Designing a nanobody against a tetracyclin repressor-like protein

The target was a tetracyclin repressor-like C-terminal domain-containing protein from Streptomycetaceae.

Target sequence, possibly a single domain: MADPDLRRPVEETFAWLTDRLTGLLAEGRANGELDTGLDPASTATALVAVLQGGYVLARAADSVEVYARAMNGALGLLTAHVR

Starting nanobody, numbered sequentially rather than by an antibody scheme: QVQLQESGGGLVQAGGSLRLTCALSERIDNLFFAGWFRQPPGKEREFVASLNVRPDSTHYTDSVKGRFTISRDNAENTLYLQMNSLKTEDTAVYYCAASPGPFPRGADDFDYWGQGTQVTVSS

Co-folded model of the target and the binder:
């Protein structure tokens, strides 16, 4: 059951991570390191989703390797946009 | 593995103050959340206060706002809970807890816990 007292703290973490990643991706696109077809906000949101999903899966499997595999997969997908 | 150890609990009169300390075996900056929960007699464990590491911010359950202050000392890997204007309703075992994950939904999503320290507030 979700604890209402954690809703706002969690929303702040989500916003911080998403904004930080969006900024980094936008900078990479502006610098020519990432192609112009990449949408920074959408990609950042997807990466945050993988961070949470990877953590959930790692806890279910009691395995840090599952988390690492999820993050490596996400980085692999992002690599398609690296120039 | 993060190990947590609480100290500073005890017996205090209503209106008094107490400061809880939590020693962590890991840098707080390696976590997303650190905080305090409490378990009143015969009740489920409930949220008290948390410290977000990113962004650096604090949050409190309504019943303790204005009376309790969570803080940290990064050099000592220590989390604090300053409890002022204590009430008999604050009587509980207080637990320090930490989450390496970014989106805990409740106590069950905090991976690391201390053993707890008893706080008893007498009238």
């Amino acid at each position: 059951m979700a604890d209402p007292d954690l809703r706002r703290p969690v929303e702040e973490t989500f916003a911080w991570l998403t904004d930080r990643l969006t900024g980094l991706l936008a900078e990479g696109r502006a610098n020519g390191e990432l192609d112009t077809g990449l949408d920074p906000a959408s990609t950042a949101t997807a990466l945050v989703a993988v961070l949470q999903g990877g953590y959930v899966l790692a806890r279910a499997a009691d395995s840090v390797e599952v988390y690492a595999r999820a993050m490596n997969g996400a980085l692999g997908l992002l690599t398609a946009h690296v120039r | 593995q993060v190990q947590l150890q609480e100290s500073g609990g005890g017996l205090v009169q209503a209106g008094g103050s107490l400061r809880l300390t939590c020693a962590l075996s890991e840098r707080i900056d390696n976590l997303f959340f650190a905080g305090w929960f409490r378990q009143p007699p015969g009740k489920e464990r409930e949220f008290v206060a948390s410290l977000n590491v990113r962004p650096d911010s604090t949050h409190y359950t309504d019943s303790v706002k204005g009376r309790f202050t969570i803080s940290r000392d990064n050099a000592e890997n220590t989390l604090y809970l300053q409890m002022n204007s204590l009430k008999t309703e604050d009587t509980a075992v207080y637990y320090c807890a930490a989450s390496p994950g970014p989106f805990p939904r409740g106590a069950d999503d905090f991976d690391y816990w201390g053993q707890g320290t008893q706080v008893t507030v007498s009238s």

All structures and outcomes here came from computation, and none was measured.

The first variant was H59Y+F110I. The binder's H59, in CDR2, had rested on target R8 and P9 and hydrogen-bonded to E12, while its F110, in CDR3, lay against target L6. Predicted binding was greatly reduced from the starting baseline. No reliable complex emerged, and either substitution could have been responsible.

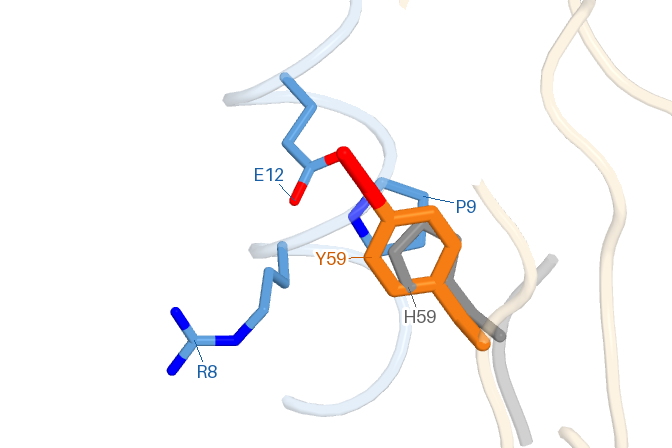
H59Y near target R8, P9 and E12, with the old side chain gray, the new one orange and target residues blue. These views use one predicted model apiece and draw its polar contacts as dashes; the description keeps to bonds found in a majority of the models.

F103R+F110G+D111T altered CDR3. F103 had contacted target V10, T13, F14, L17, V48 and Q52, F110 met target L6, and D111 formed a hydrogen bond with target Y55 and a salt bridge with R59. The modelled interface deteriorated sharply, leaving no dependable pose. Placing a charge in a largely nonpolar patch and removing a salt bridge were both plausible costs.

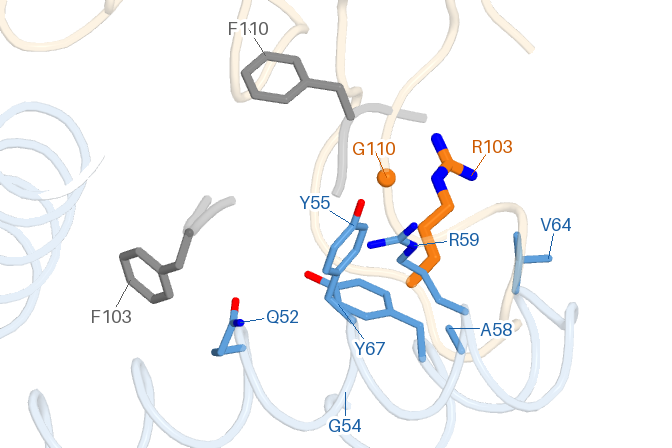
F103R and F110G laid onto the earlier pose, near target Q52, Y55 and R59.

In P55V+S57N+P100Y, the outgoing P55 had touched target E12 and W16, S57 hydrogen-bonded to E12, and P100 grazed Y55. This variant was expected to be a weaker binder. N57 kept the hydrogen bond, but V55 retained only W16, and the binder's F33, N52 and R54 each lost a contact. Proline's rigidity may have helped position CDR2.

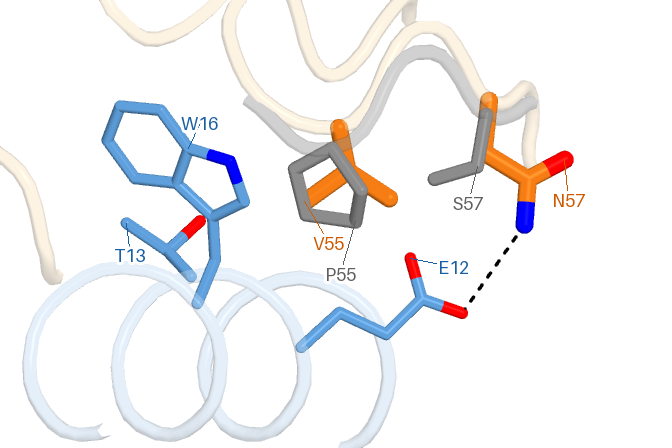
P55V and S57N beside target E12, T13 and W16.

Next came R54G+G101L+F103L. R54 had lain against target W16 with a backbone hydrogen bond to T13, G101 brushed Y55, and F103 occupied the patch around V10 and F14. Predicted binding improved, and this became the baseline. G54 gave up most of arginine's contact, but L101 reached target Q52 and Y55, while L103 kept V10, F14 and Q52 and added a backbone hydrogen bond to Q52. The leucines probably fitted this surface better, although neither was tested alone.

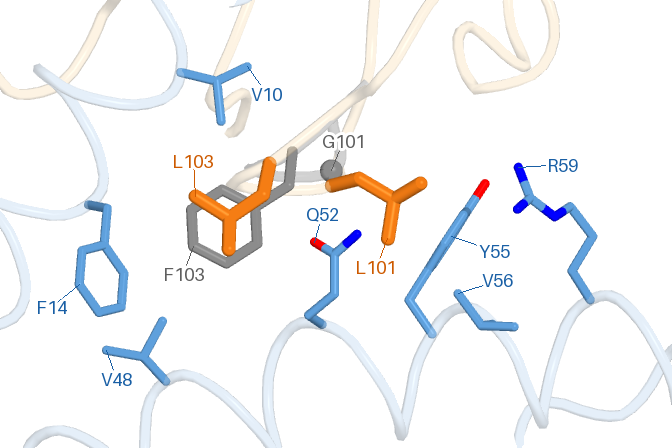
F103L and G101L among target V10, F14, Q52 and Y55.

G54S+L101E+L103T revisited those positions, where G54 skimmed target W16 and the leucines covered V10, F14, Q52 and Y55. A much weaker binder was expected, and the model could not place it with confidence. Polar replacements presumably suited the leucines' hydrophobic surroundings poorly.

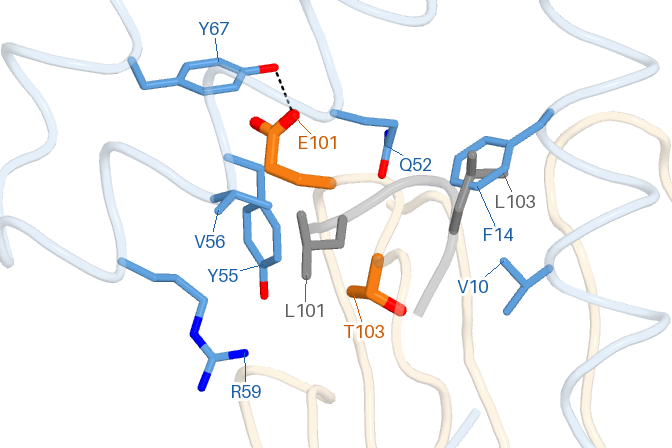
L103T and L101E near target V10, F14, Q52 and Y55.

F32H+G54F changed a CDR1 residue resting on target L17 and the glycine beside target W16. Predicted binding fell steeply, with no trustworthy pose. Histidine may have been too polar for L17, or CDR2 may have needed glycine's flexibility.

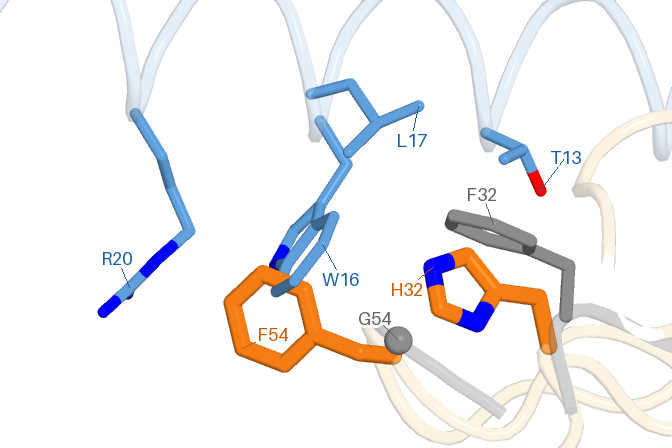
F32H and G54F laid onto the earlier pose, near target T13, W16 and L17.

Before F33L+S50T+F110I, the binder's F33 had spanned target P9, V10 and T13, while S50 and F110 lightly touched P9 and L6, respectively. The modelled interface deteriorated badly, and no convincing complex formed. Aliphatic side chains perhaps could not reproduce the fit of the flat rings.

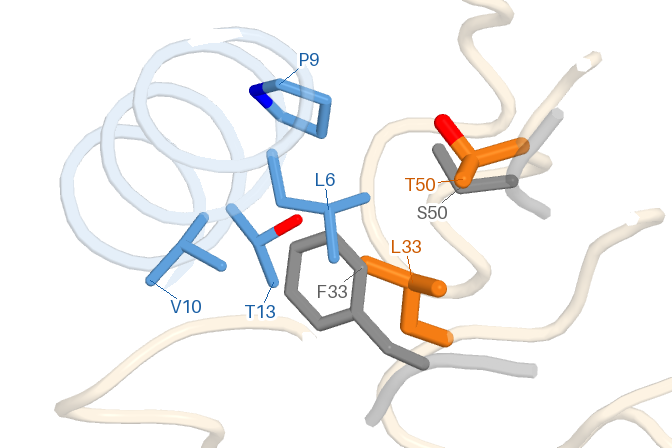
F33L and S50T near target L6, P9, V10 and T13.

L103F+R105G+D109Y replaced the leucine at target V10, F14 and Q52, an arginine whose backbone hydrogen-bonded to target D3, and an aspartate paired with target R59. Predicted binding was reduced. The restored F103 met Y55 instead of its former patch, G105 lost the D3 bond, and Y109 leaned on Y55 and R59. The binder's D108 took up a salt bridge with R59, but CDR3 had apparently shifted into a poorer fit.

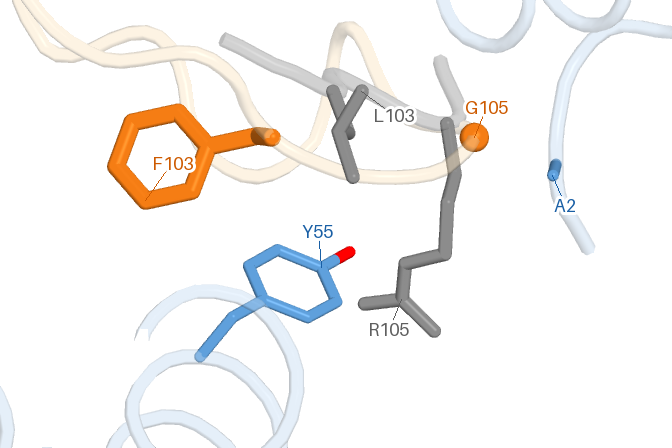
L103F and R105G near target A2 and Y55, with the old binder laid onto the new pose.

In L31F+R105F+G106A, L31 had made no lasting contact, R105 held the backbone bond to target D3, and G106 grazed the target's N-terminus. The modelled interface improved, giving a new baseline. F105 preserved the bond and added contact with target V10, and the binder's N52 gained a hydrogen bond to target E12. Extra hydrophobic burial was a plausible explanation, since F31 made no steady contact and A106 only faint ones.

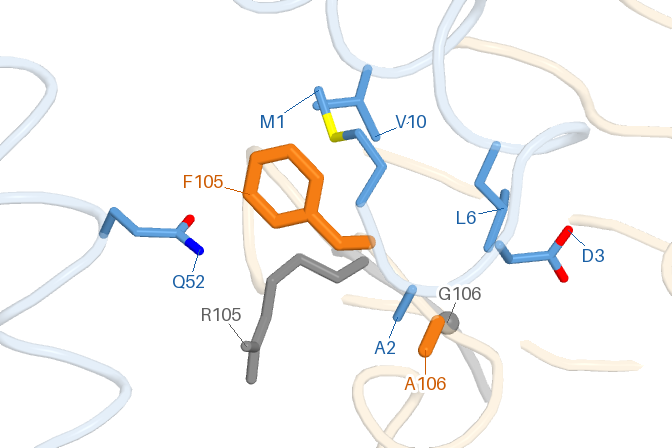
R105F and G106A beside target A2, D3, L6 and V10.

F33D+S50L+P104E removed the ring over target P9, V10 and T13, the serine near P9, and a proline brushing L6 and V10. This was expected to be a far weaker binder, and its placement was uncertain. Burying carboxylates against nonpolar residues was probably costly.

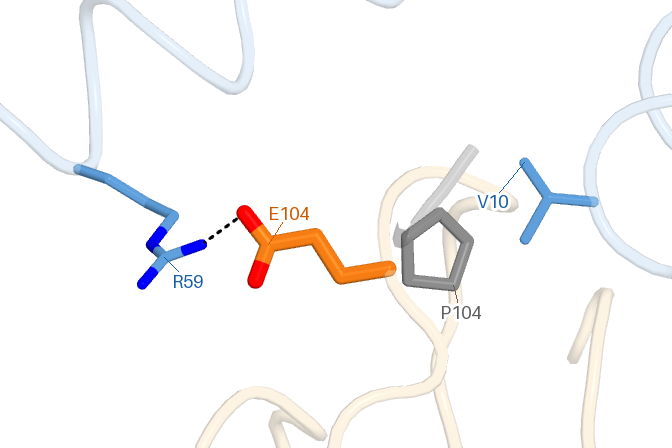
P104E near target V10 and R59.

F33W+P100L+D111Y changed the same ring, along with P100, now resting on target Y55, and D111, bonded to target Y55 and R59. Predicted binding was strongly reduced. W33 and L100 kept their predecessors' partners, but Y111 touched Y55 and R59 without the hydrogen bond or salt bridge. That loss likely mattered, and the binder's CDR2 also shed contacts with target P9 and E12.

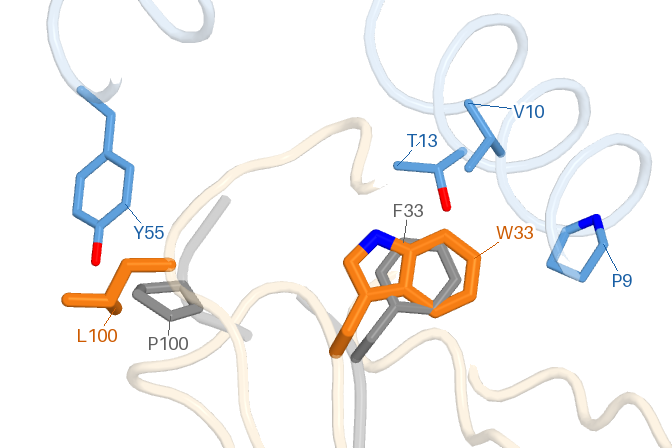
F33W and P100L with target P9, V10, T13 and Y55.

G54P+P104N+A107P involved only light contacts: G54 with target W16, P104 with L6 and V10, and A107 with L6. The modelled interface deteriorated severely, without a credible pose. The old contacts did not explain this, but adding and removing prolines could have distorted both loops.

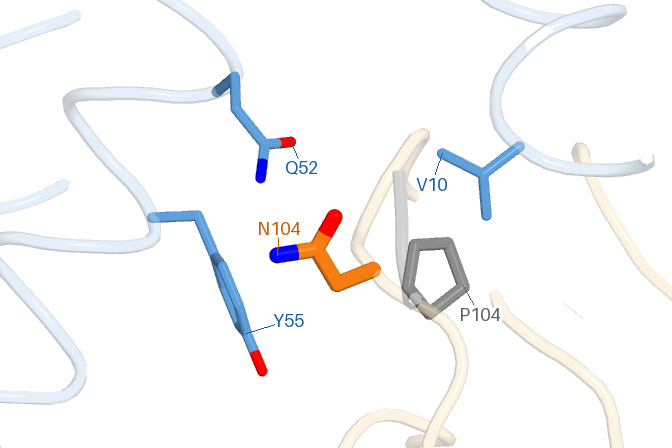
P104N near target V10, Q52 and Y55.

In P55Q+L103P+A106E, P55 had met target E12 and W16, L103 sat against V10, F14 and Q52, and A106 skimmed A2, D3 and L6. Predicted binding dropped greatly, and no pose was reliable. Proline may have disrupted the loop at 103, while glutamate could have been repelled by target D3.

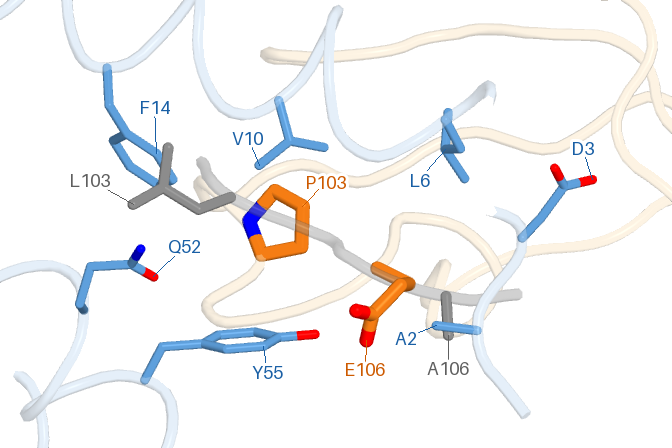
L103P and A106E near target D3, V10, F14 and Q52.

L101F+D111Y+Y112R exchanged the leucine on target Q52 and Y55, the aspartate bonded to Y55 and R59, and a tyrosine without steady contacts. The variant was expected to bind much more weakly. F101 touched target Y55 and Y67, neither Y111 nor R112 engaged, and the binder's L103 lost V10 and its bond to Q52. A bulkier 101 and the missing salt bridge may together have displaced CDR3.

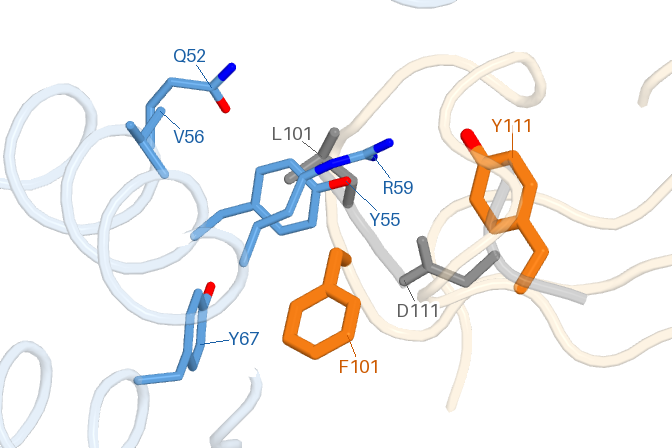
L101F and D111Y near target Q52, Y55, R59 and Y67.

D29S+N52A paired a CDR1 position lacking stable contacts with N52, which had hydrogen-bonded to target E12, T13 and the backbone of P9. A stronger binder was expected, and it became the baseline. S29 stayed uninvolved and A52 merely brushed T13, so the contacts did not explain the gain. The asparagine's bonds may not have repaid the cost of removing it from water.

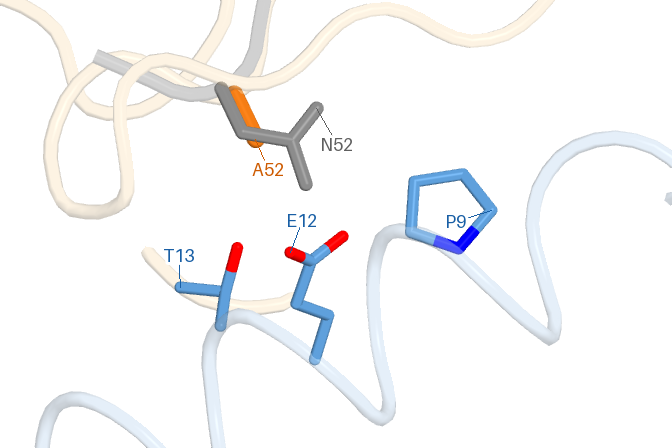
N52A beside target P9, E12 and T13.

F32N+F105L replaced two rings, F32 on target L17 and F105 on target A2 and V10. Predicted binding was reduced. L105 kept those partners and the backbone bond to D3, whereas N32 made no steady contact and the binder's S57 lost its bond to target E12. Uncovering L17 seemed the likelier cause.

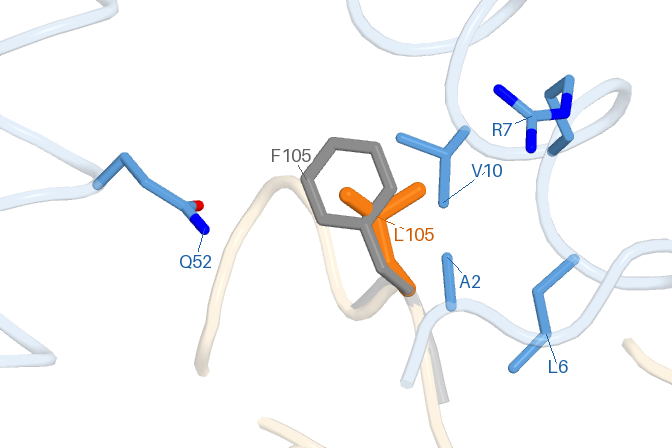
F105L near target A2, L6 and V10.

Before L103Q+F105E+D111T, L103 and F105 had both contacted target V10, and D111 held target Y55 and R59. The modelled interface deteriorated markedly. Q103 moved toward Y55, both it and E105 left V10, and T111 disengaged. E105 formed a salt bridge with R59, which apparently could not compensate.

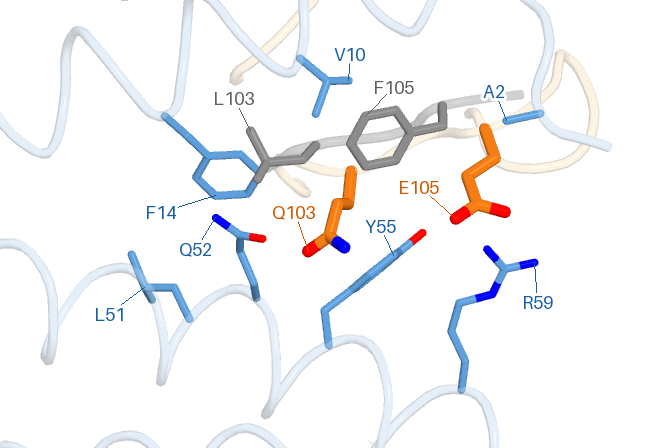
L103Q and F105E among target V10, F14, Q52, Y55 and R59.

In S50A+S99T+D108Y, S50 had grazed target P9, S99 had no steady partner, and D108 brushed target R59. Predicted binding improved, and these substitutions were kept. A50 made no lasting contact, T99 and Y108 touched the target only lightly, and the binder's D109 gained a backbone hydrogen bond to R59. The benefit may have come indirectly, through loop positioning.

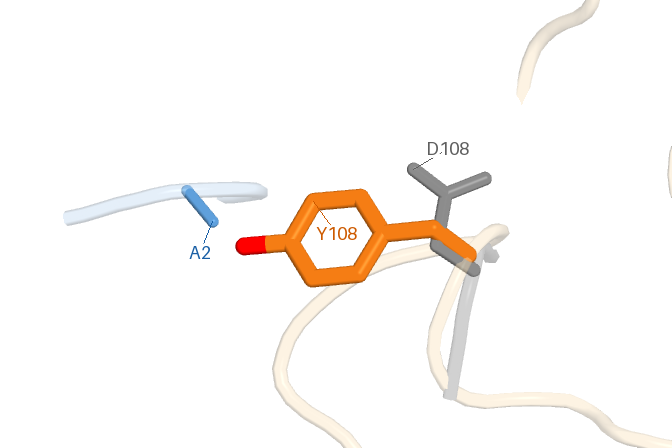
D108Y beside target A2.

That variant was the best overall, with a confidently modelled interface and predicted binding far better than the start. It carried D29S+L31F+S50A+N52A+R54G+S99T+G101L+F103L+R105F+G106A+D108Y.

Final sequence: QVQLQESGGGLVQAGGSLRLTCALSERISNFFFAGWFRQPPGKEREFVAALAVGPDSTHYTDSVKGRFTISRDNAENTLYLQMNSLKTEDTAVYYCAATPLPLPFAAYDFDYWGQGTQVTVSS

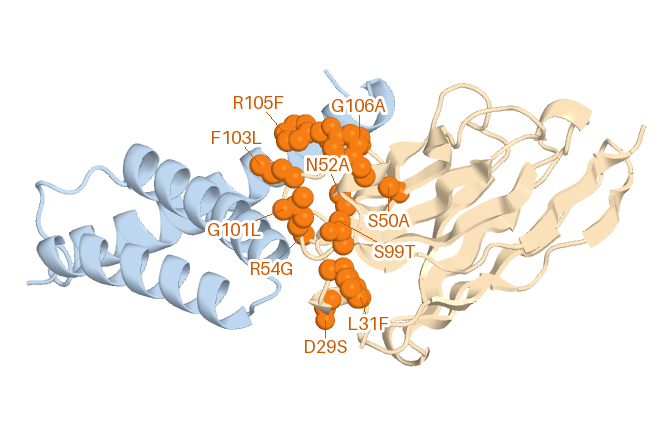
The final complex, target pale blue and binder pale orange, with side chains that differ from the start as orange spheres.

The predictions favored hydrophobic side chains of the right size against the target's helices, although substitutions always came in groups and individual roles remained inferences. Binder L103 covered target V10, T13, F14 and Q52, L101 covered Q52 and Y55, and F105 met V10 while its backbone bonded to D3. Binder F32 lay on target L17 and L51, F33 on P9, V10 and T13, F47 and F110 on L6, and P55 on W16.

Around this core, the favored designs kept binder D109 and D111 paired with target R59, S57 and H59 hydrogen-bonded to target E12, and T61 bonded to target D5. Small residues suited binder positions 50, 52 and 54, particularly glycine at 54. The predictions argued against polar or charged side chains at 32, 33, 101 and 103, and every variant that replaced F33, F110, D111 or the prolines at 55, 100 and 104 was expected to be a weaker binder.